# Antibody variants against a PC4 domain protein

The target is a transcriptional coactivator p15 (PC4) C-terminal domain-containing protein from Lacipirellulaceae.

Target sequence (residues named without a prefix): MSTETTKNRPAAEIRGMNGLKATIWSDSTDTGGVRYSVQIARTYRKDDQFHDTNYFGPSELLQAAHLASRAYDKIVELRAEQRQRDQDFG

Starting Fv (H: for heavy, L: for light, each numbered sequentially): VH: QVQLQQPGAELVMPGASVKLSCKASGYTSTYHSMHWVKQRPGEGLEWIGEIDPYIGVTNDNQKFKGKATLTVDKSSSTAYMQLSSLTSEDSAVYYCARGADTLTNDIAMAYWGQGTSVTVSS VL: DIQMTQSPSSLSASLGGKVTITCKASQDIRNELAWYQHKPGKGPRLLIHYASRLQPGIPSRFSGSGSGRDYSFSISNLEPVDIATYYCLQDFMQATFGAGTKLELK

Modelled complex:
Amino acid sequence: MSTETTKNRPAAEIRGMNGLKATIWSDSTDTGGVRYSVQIARTYRKDDQFHDTNYFGPSELLQAAHLASRAYDKIVELRAEQRQRDQDFG
Amino acid sequence: QVQLQQPGAELVMPGASVKLSCKASGYTSTYHSMHWVKQRPGEGLEWIGEIDPYIGVTNDNQKFKGKATLTVDKSSSTAYMQLSSLTSEDSAVYYCARGADTLTNDIAMAYWGQGTSVTVSS
Amino acid sequence: DIQMTQSPSSLSASLGGKVTITCKASQDIRNELAWYQHKPGKGPRLLIHYASRLQPGIPSRFSGSGSGRDYSFSISNLEPVDIATYYCLQDFMQATFGAGTKLELK
């Protein structure tokens, strides 16, 4: 019997440059479906430590927009895969 | 299928410049950065930098600032690296490489060109 | 810049044996570490990404582990085709290769 562990693990991650990343999360709904949400963040270095932020400077905005587009495309794929799994398990 | 085409060899004179090409095919080139990597004879791999082909922004190794300049031509899906003021230290194999699809998780450089051997004549 | 210290620089092992190569980062790289095989005349081959995740098509005798600053790579049941130089790569913010480990068979 195969079990998948989705707790504390994203459904997908898409990396950009210079610390930018889109993280796709999935959650079960009350009706048994899957809801996707996306976090776009930037990692930066301060005092030899790394921190995450949801703030973007002007030079990062176009890449953040591109990451959002890629995340949407990935969600379309994930939804198609879920429909196939639902058909296979009846 | 993903392919990165690089010319096999370049013979160049000291003090000159050379522009190395990496032609991408088999994927949507604007979705992935292109990396460049150097390897001198008998030495290890050394990362030079990467370029985002969508907006042209680079992330450069400071060691190569002033030596290597990364550019991209979106219309031909071709990435370029110009090496300037060539010396014998620049004789090496230069690879281009693309990051893998991160359909589930982030992945390092998974697709590599065959490399261009640059020889700076004495 | 994040530095990577790869050990050992070379090693010799017997067919069927096991080897372990380590990489230590100068700071936490959040598991953004990959392992490559490089043979002369060819481009590097990605074996493992995100510290422990095996690339599709790579035999399960290759493995990786670690977190934070300390990472390990192992090859079990060594075969003649495993003669190569192996590199770790961190790509957390920029990319940095380890110095490499040349593997030879006895």

All structures and binding changes here are computational predictions, not experimental observations.

## 1. H:D52E/H:T58I/H:N59F

This variant ranks lower than its parent, the starting design. In the parent's CDR-H2, H:Asp52 rests on Met17 and hydrogen-bonds to Gln63, H:Thr58 grazes the target, and H:Asn59 lies against Asn18. Bulkier replacements may crowd this patch, but the variant has no reliable pose to show it.

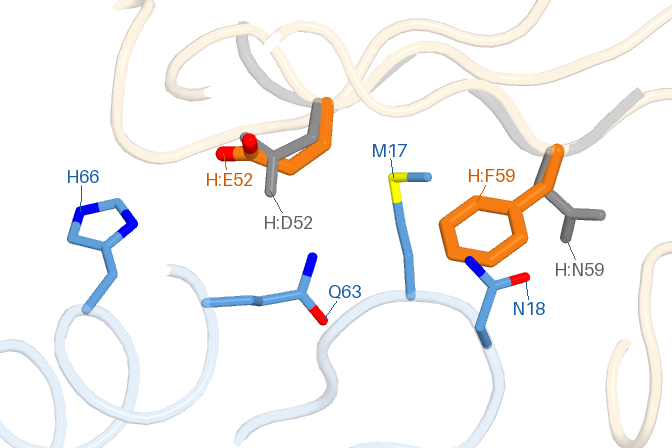
H:D52E and H:N59F laid onto the parent's pose near Met17, Asn18, Gln63 and His66, with old side chains gray, new ones orange and target residues blue. These views use one predicted model apiece and draw its polar contacts as dashes; the text follows the consensus of the predictions, so the two can differ.

## 2. H:Y54L/L:F92Y

The pair is expected to hurt binding. It removes the H:Tyr54 ring from His66 and adds a hydroxyl to L:Phe92, which sits against Thr43 and Phe50. The new complex is too uncertain to implicate either change.

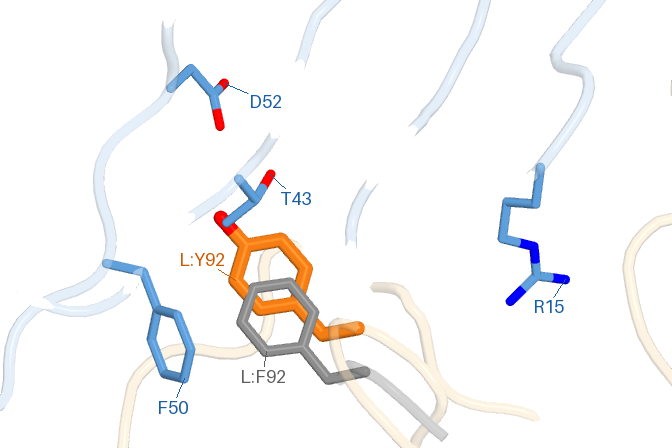
L:F92Y with Arg15, Thr43, Phe50 and Asp52 of the target.

## 3. H:S33R/H:V57A

These changes are predicted to be tolerated, with no clear gain. H:Ser33 has no steady contact, whereas arginine reaches Gly16 and Met17 but brings its positive charge close to Arg15. Shortening H:Val57 gives up most of its contact with Met17. The H:Asp52 bond to Gln63 and H:Leu103's packing on Lys74 also go, so gains and losses may cancel.

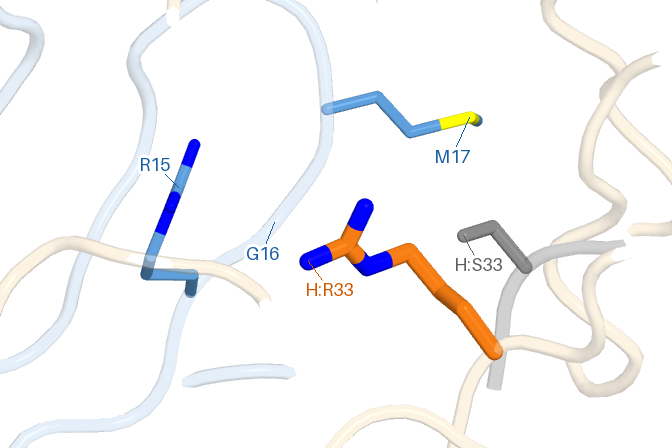
H:S33R beside Arg15, Gly16 and Met17.

## 4. H:V57Q

Predicted affinity stays about level. Valine's packing on Met17 gives way to glutamine hydrogen bonds with Gln63 and the Ser59 backbone. Polar groups must shed water to make such bonds, which may explain the even trade.

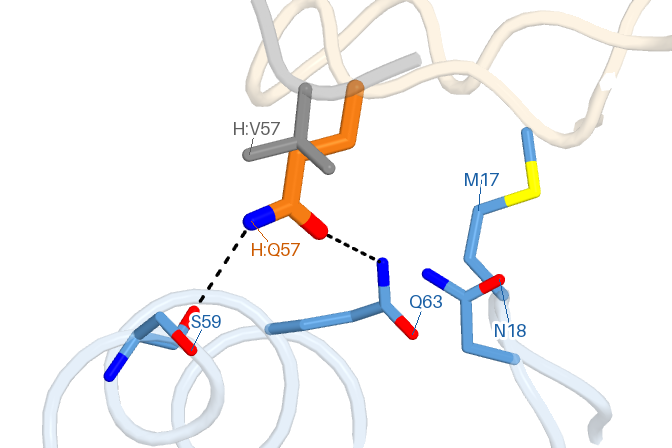
H:V57Q among Met17, Asn18, Ser59 and Gln63.

## 5. H:E50M/H:T104V/L:R30E

The combination is inferior by the score. In the parent, H:Glu50 touches Met17, H:Thr104 pairs backbone to backbone with Glu13, and L:Arg30 forms a salt bridge with the target's Asp52. Turning that arginine into an acid would replace attraction with repulsion. This is a plausible cause, though three changes and no dependable pose leave it unproven.

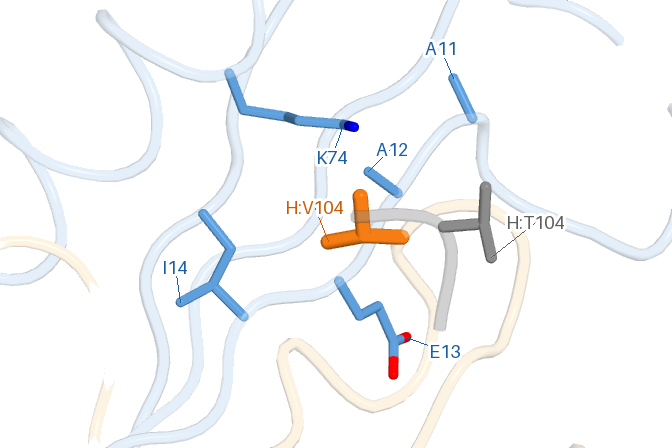
H:T104V near the Ala11–Ile14 strand and Lys74.

## 6. H:T104W/L:R30P

Predicted affinity falls, and the model cannot place the antibody with confidence. Tryptophan adds a large ring where H:Thr104 meets the Glu13 strand, while proline cannot keep L:Arg30's salt bridge to the target's Asp52. Either could contribute.

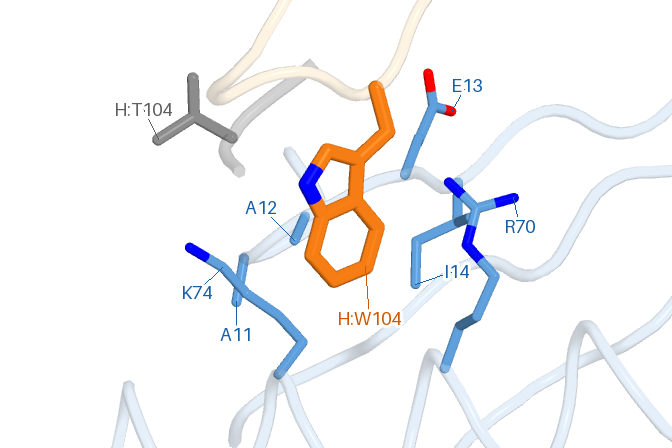
H:T104W laid onto the parent's pose, with Ala11–Ile14, Arg70 and Lys74.

## 7. H:L103H/L:D91E

This variant ranks about even with the parent. H:Leu103 packs against Lys74, while histidine only brushes Lys74, Leu78 and Glu81. L:Asp91 holds Arg15 through a salt bridge and a backbone hydrogen bond, but the longer glutamate hardly reaches it. The H:Asp52 bond to Gln63 also disappears. The contacts do not explain why these losses cost so little.

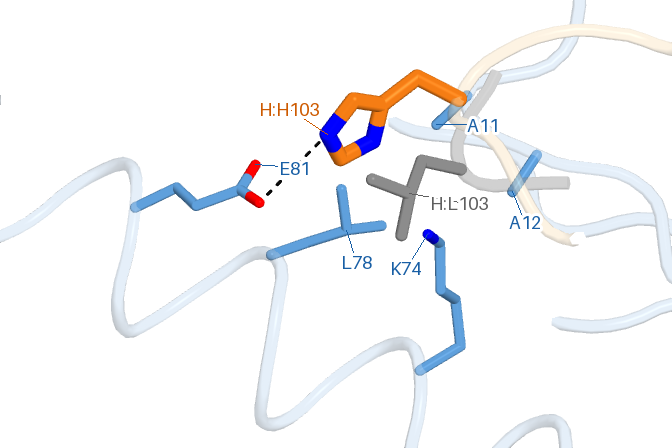
H:L103H near Lys74, Leu78 and Glu81, with the parent laid onto the variant's pose.

## 8. H:E50W/H:I55L/H:N59K

Together these changes are predicted to be damaging. The parent has H:Glu50 on Met17, H:Ile55 on the helix residues Leu62 and Gln63, and H:Asn59 on Asn18. The variant adds bulk and positive charge to this surface, but without a trustworthy pose the cause stays open.

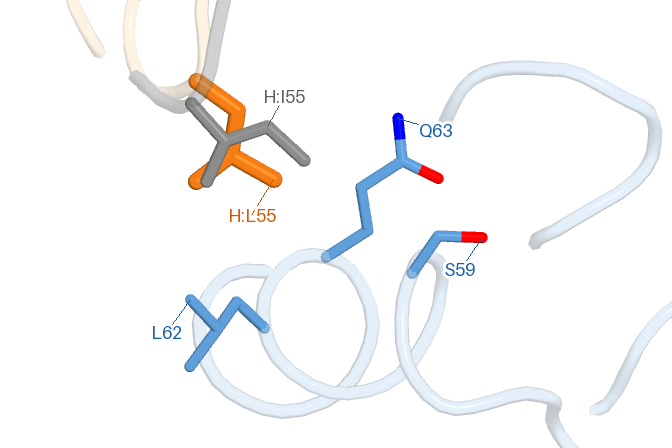
H:I55L next to Ser59, Leu62 and Gln63.

## 9. H:Y54K

The variant ranks higher and becomes the parent. Lysine lies against His66 just as tyrosine does, so this CDR-H2 contact does not need a ring.

The larger differences appear elsewhere. In CDR-H3, H:Asp101 gains a salt bridge to Arg70, the H:Thr102 backbone bonds to Lys74, and H:Leu103 shifts from Lys74 to Glu77. A like-charge encounter between L:Arg53 and Arg9 disappears, as does the H:Asp52 bond to Gln63. The benefit may come from this resettling of the interface.

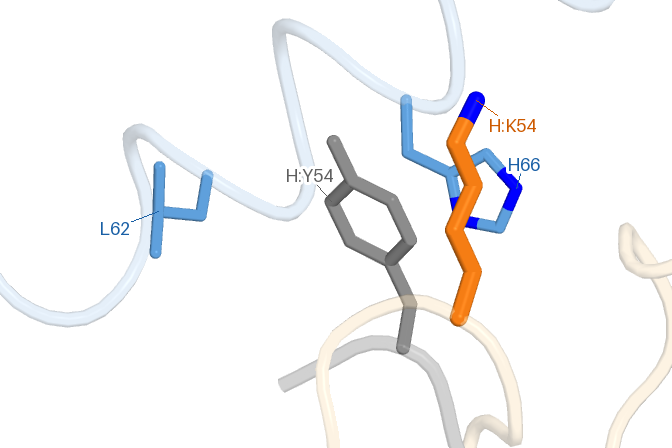
H:Y54K beside Leu62 and His66.

## 10. H:T104D/L:F92I/L:M93I

Predicted affinity rises, and all three changes carry forward. H:Asp104 keeps threonine's backbone pairing with Glu13 and adds a salt bridge to Arg9. In CDR-L3, L:Ile92 still packs on Phe50, while the backbone bond to Arg15 passes from L:92 to L:93. L:Ile93 retains methionine's contacts with Gly19 and Phe50 and adds Asn18, Thr43 and Tyr44.

Elsewhere, H:Glu50 pairs with Arg15, and the backbones of H:Thr58 and H:Asp106 bond to Asn18 and Glu13. Losses include the H:Asp101 bridge to Arg70. Broader packing and better charge pairing are plausible reasons for the gain, but no single change can take the credit.

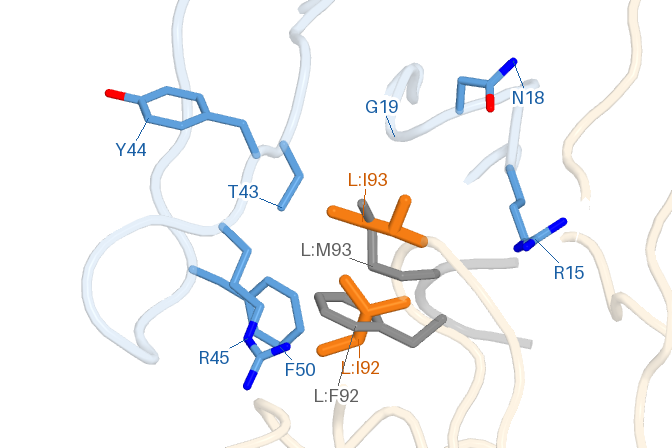
L:F92I and L:M93I with Arg15, Asn18, Gly19, Thr43, Tyr44 and Phe50.

## 11. H:V57K

This change is expected to hurt. In this parent, H:Val57 packs on Gln63, and lysine exchanges that for a hydrogen bond to the Ser59 backbone. The H:Tyr31 bond to Asp73, the H:Thr58 bond to Asn18 and L:Ile93's contact with Gly19 are lost too. Glutamine, tolerated in an earlier parent, also reaches Ser59, so lysine's charge or the wider disturbance may be the problem.

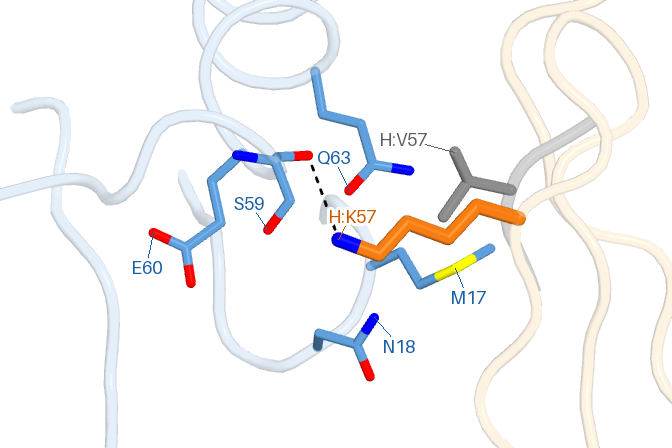
H:V57K near Met17, Asn18, Ser59, Glu60 and Gln63.

## 12. L:R30P

Predicted affinity falls sharply. Although it sits near the like-charged Lys21, L:Arg30 in CDR-L1 both packs on Phe50 and forms the salt bridge to the target's Asp52. Proline lacks that reach and charge, and it constrains the loop's backbone. No credible pose emerges, as in both earlier variants that replace this arginine, suggesting that it is an anchor.

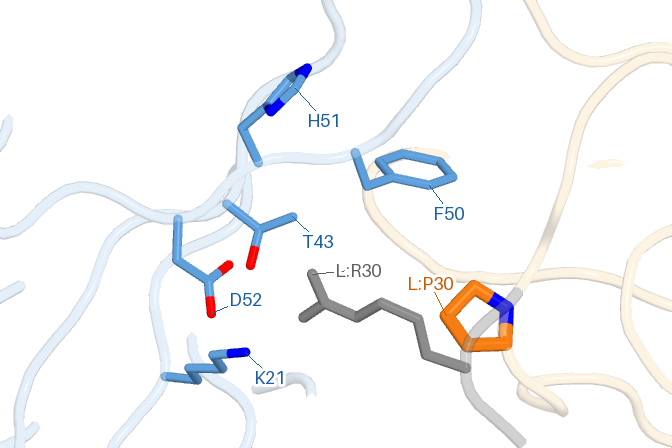
L:R30P with the target's Lys21, Thr43, Phe50, His51 and Asp52.

## 13. H:S33R

The variant ranks far lower. Where serine only skims Met17, arginine presses against Arg15 and Met17 and bonds to the Gly16 backbone. Arg15 loses its contacts with H:Glu50 and H:Ala108 and pairs with L:Glu32, while Arg70 switches from H:Asp106 to H:Asp101.

The added contacts seem not to pay for this rearrangement. The same change is tolerated in variant 3, alongside H:V57A and in a different parent, so its cost probably depends on the surroundings.

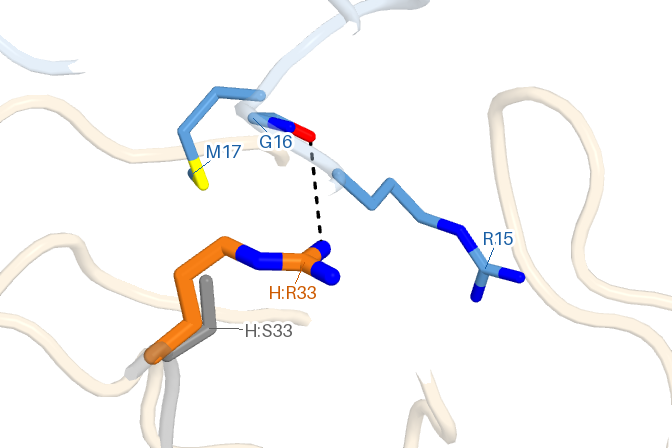
H:S33R against Arg15, Gly16 and Met17.

## 14. L:D91I

The change is predicted to be roughly neutral. L:Asp91's backbone bond to Arg15 gives way to isoleucine packing on that residue. L:Arg30 gains a bond to the Phe50 backbone and L:Ile92 reaches Thr43, while L:Ile93 loses its links to Arg15 and Gly19, and H:Thr58 its bond to Asn18. Together with variant 7, this suggests that aspartate is not essential here.

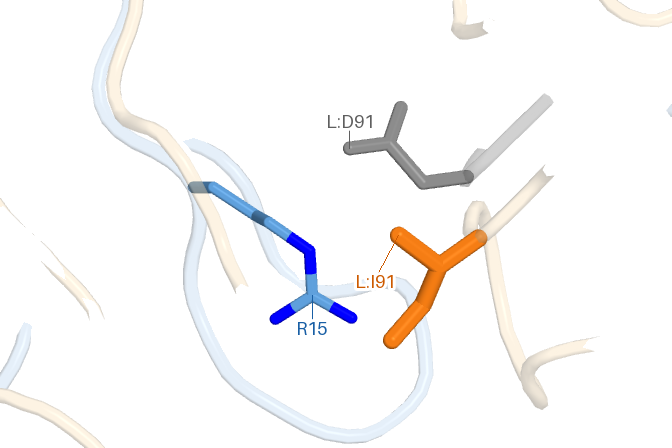
L:D91I next to Arg15.

## 15. L:I92L

Leucine is inferior by the score. Both isomers pack on Phe50, so the contacts do not explain the drop. Isoleucine branches closer to the backbone, and that shape may simply fit better.

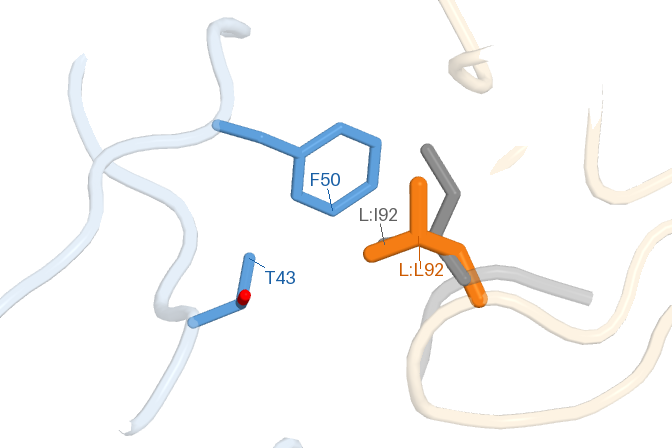
L:I92L beside Thr43 and Phe50.

## 16. H:Y31D/H:D101Y

The pair is predicted to be advantageous and is kept. H:Tyr31 touches His66, Arg70 and Asp73, hydrogen-bonding to the last. Aspartate concentrates on Arg70, keeping the packing and adding a salt bridge and a backbone bond.

H:Asp101 sits unfavorably near Glu77 in the parent. Tyrosine removes that like-charge pairing and spans strand and helix, packing on Gly16, Met17, His66, Leu67 and Arg70 while its backbone bonds to Arg15 and Arg70.

Nearby, H:Thr30 bonds to His66, H:His32 bonds to Arg70, and H:Ser33 settles on Met17. The salt bridges from H:Glu50 to Arg15 and H:Asp104 to Arg9 are lost, along with the H:Thr58 bond to Asn18. Both changes look chemically apt, but neither is tested alone.

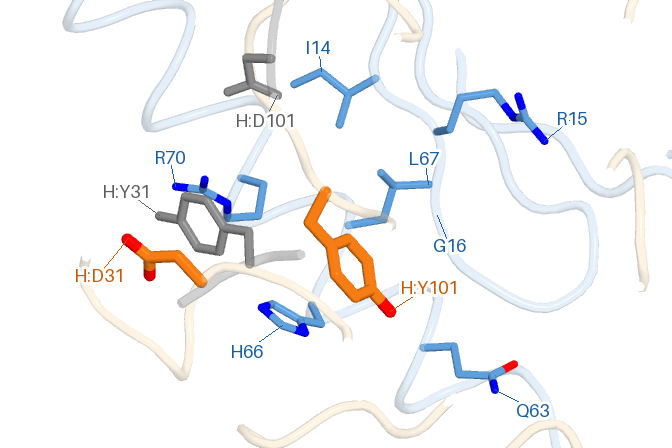
H:Y31D and H:D101Y with Arg15, Gly16, His66, Leu67 and Arg70, the parent laid onto the variant's pose.

## The resulting design

Variant 16 is the best overall, ranking far above the start with a confidently predicted interface. It carries H:Y31D/H:Y54K/H:D101Y/H:T104D/L:F92I/L:M93I.

Final sequence: VH: QVQLQQPGAELVMPGASVKLSCKASGYTSTDHSMHWVKQRPGEGLEWIGEIDPKIGVTNDNQKFKGKATLTVDKSSSTAYMQLSSLTSEDSAVYYCARGAYTLDNDIAMAYWGQGTSVTVSS VL: DIQMTQSPSSLSASLGGKVTITCKASQDIRNELAWYQHKPGKGPRLLIHYASRLQPGIPSRFSGSGSGRDYSFSISNLEPVDIATYYCLQDIIQATFGAGTKLELK

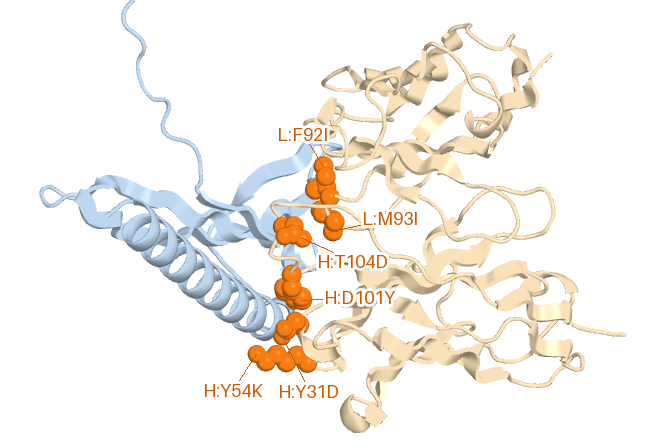
The final complex, with the target pale blue, the binder pale orange and side chains that differ from the start as orange spheres.

## What this target wants

The predictions favor a heavy chain that bridges the Glu13–Met17 strand and the helix bearing His66 and Arg70. The best design does this with an aromatic ring at H:101 and an acid at H:31 facing Arg70, introduced together. Lysine at H:54 is favored over tyrosine beside His66. CDR-H3 also bonds to the Glu13 backbone, and H:Asp106, L:Glu32 and L:Asp91 meet Arg15 with negative charge, though the last appears replaceable. H:Asp104 loses its Arg9 bridge in the final model, so its own value is uncertain.

On the light chain, the predictions favor arginine at L:30, reaching the target's Phe50 and Asp52, and branched hydrophobic side chains at L:92 and L:93 against Thr43 and Phe50.

They argue against proline at L:30, leucine in place of L:Ile92, lysine at H:57 and, in the improved interface, arginine at H:33. A small residue there leaves Arg15 and its partners undisturbed, which appears to matter more than extra contacts.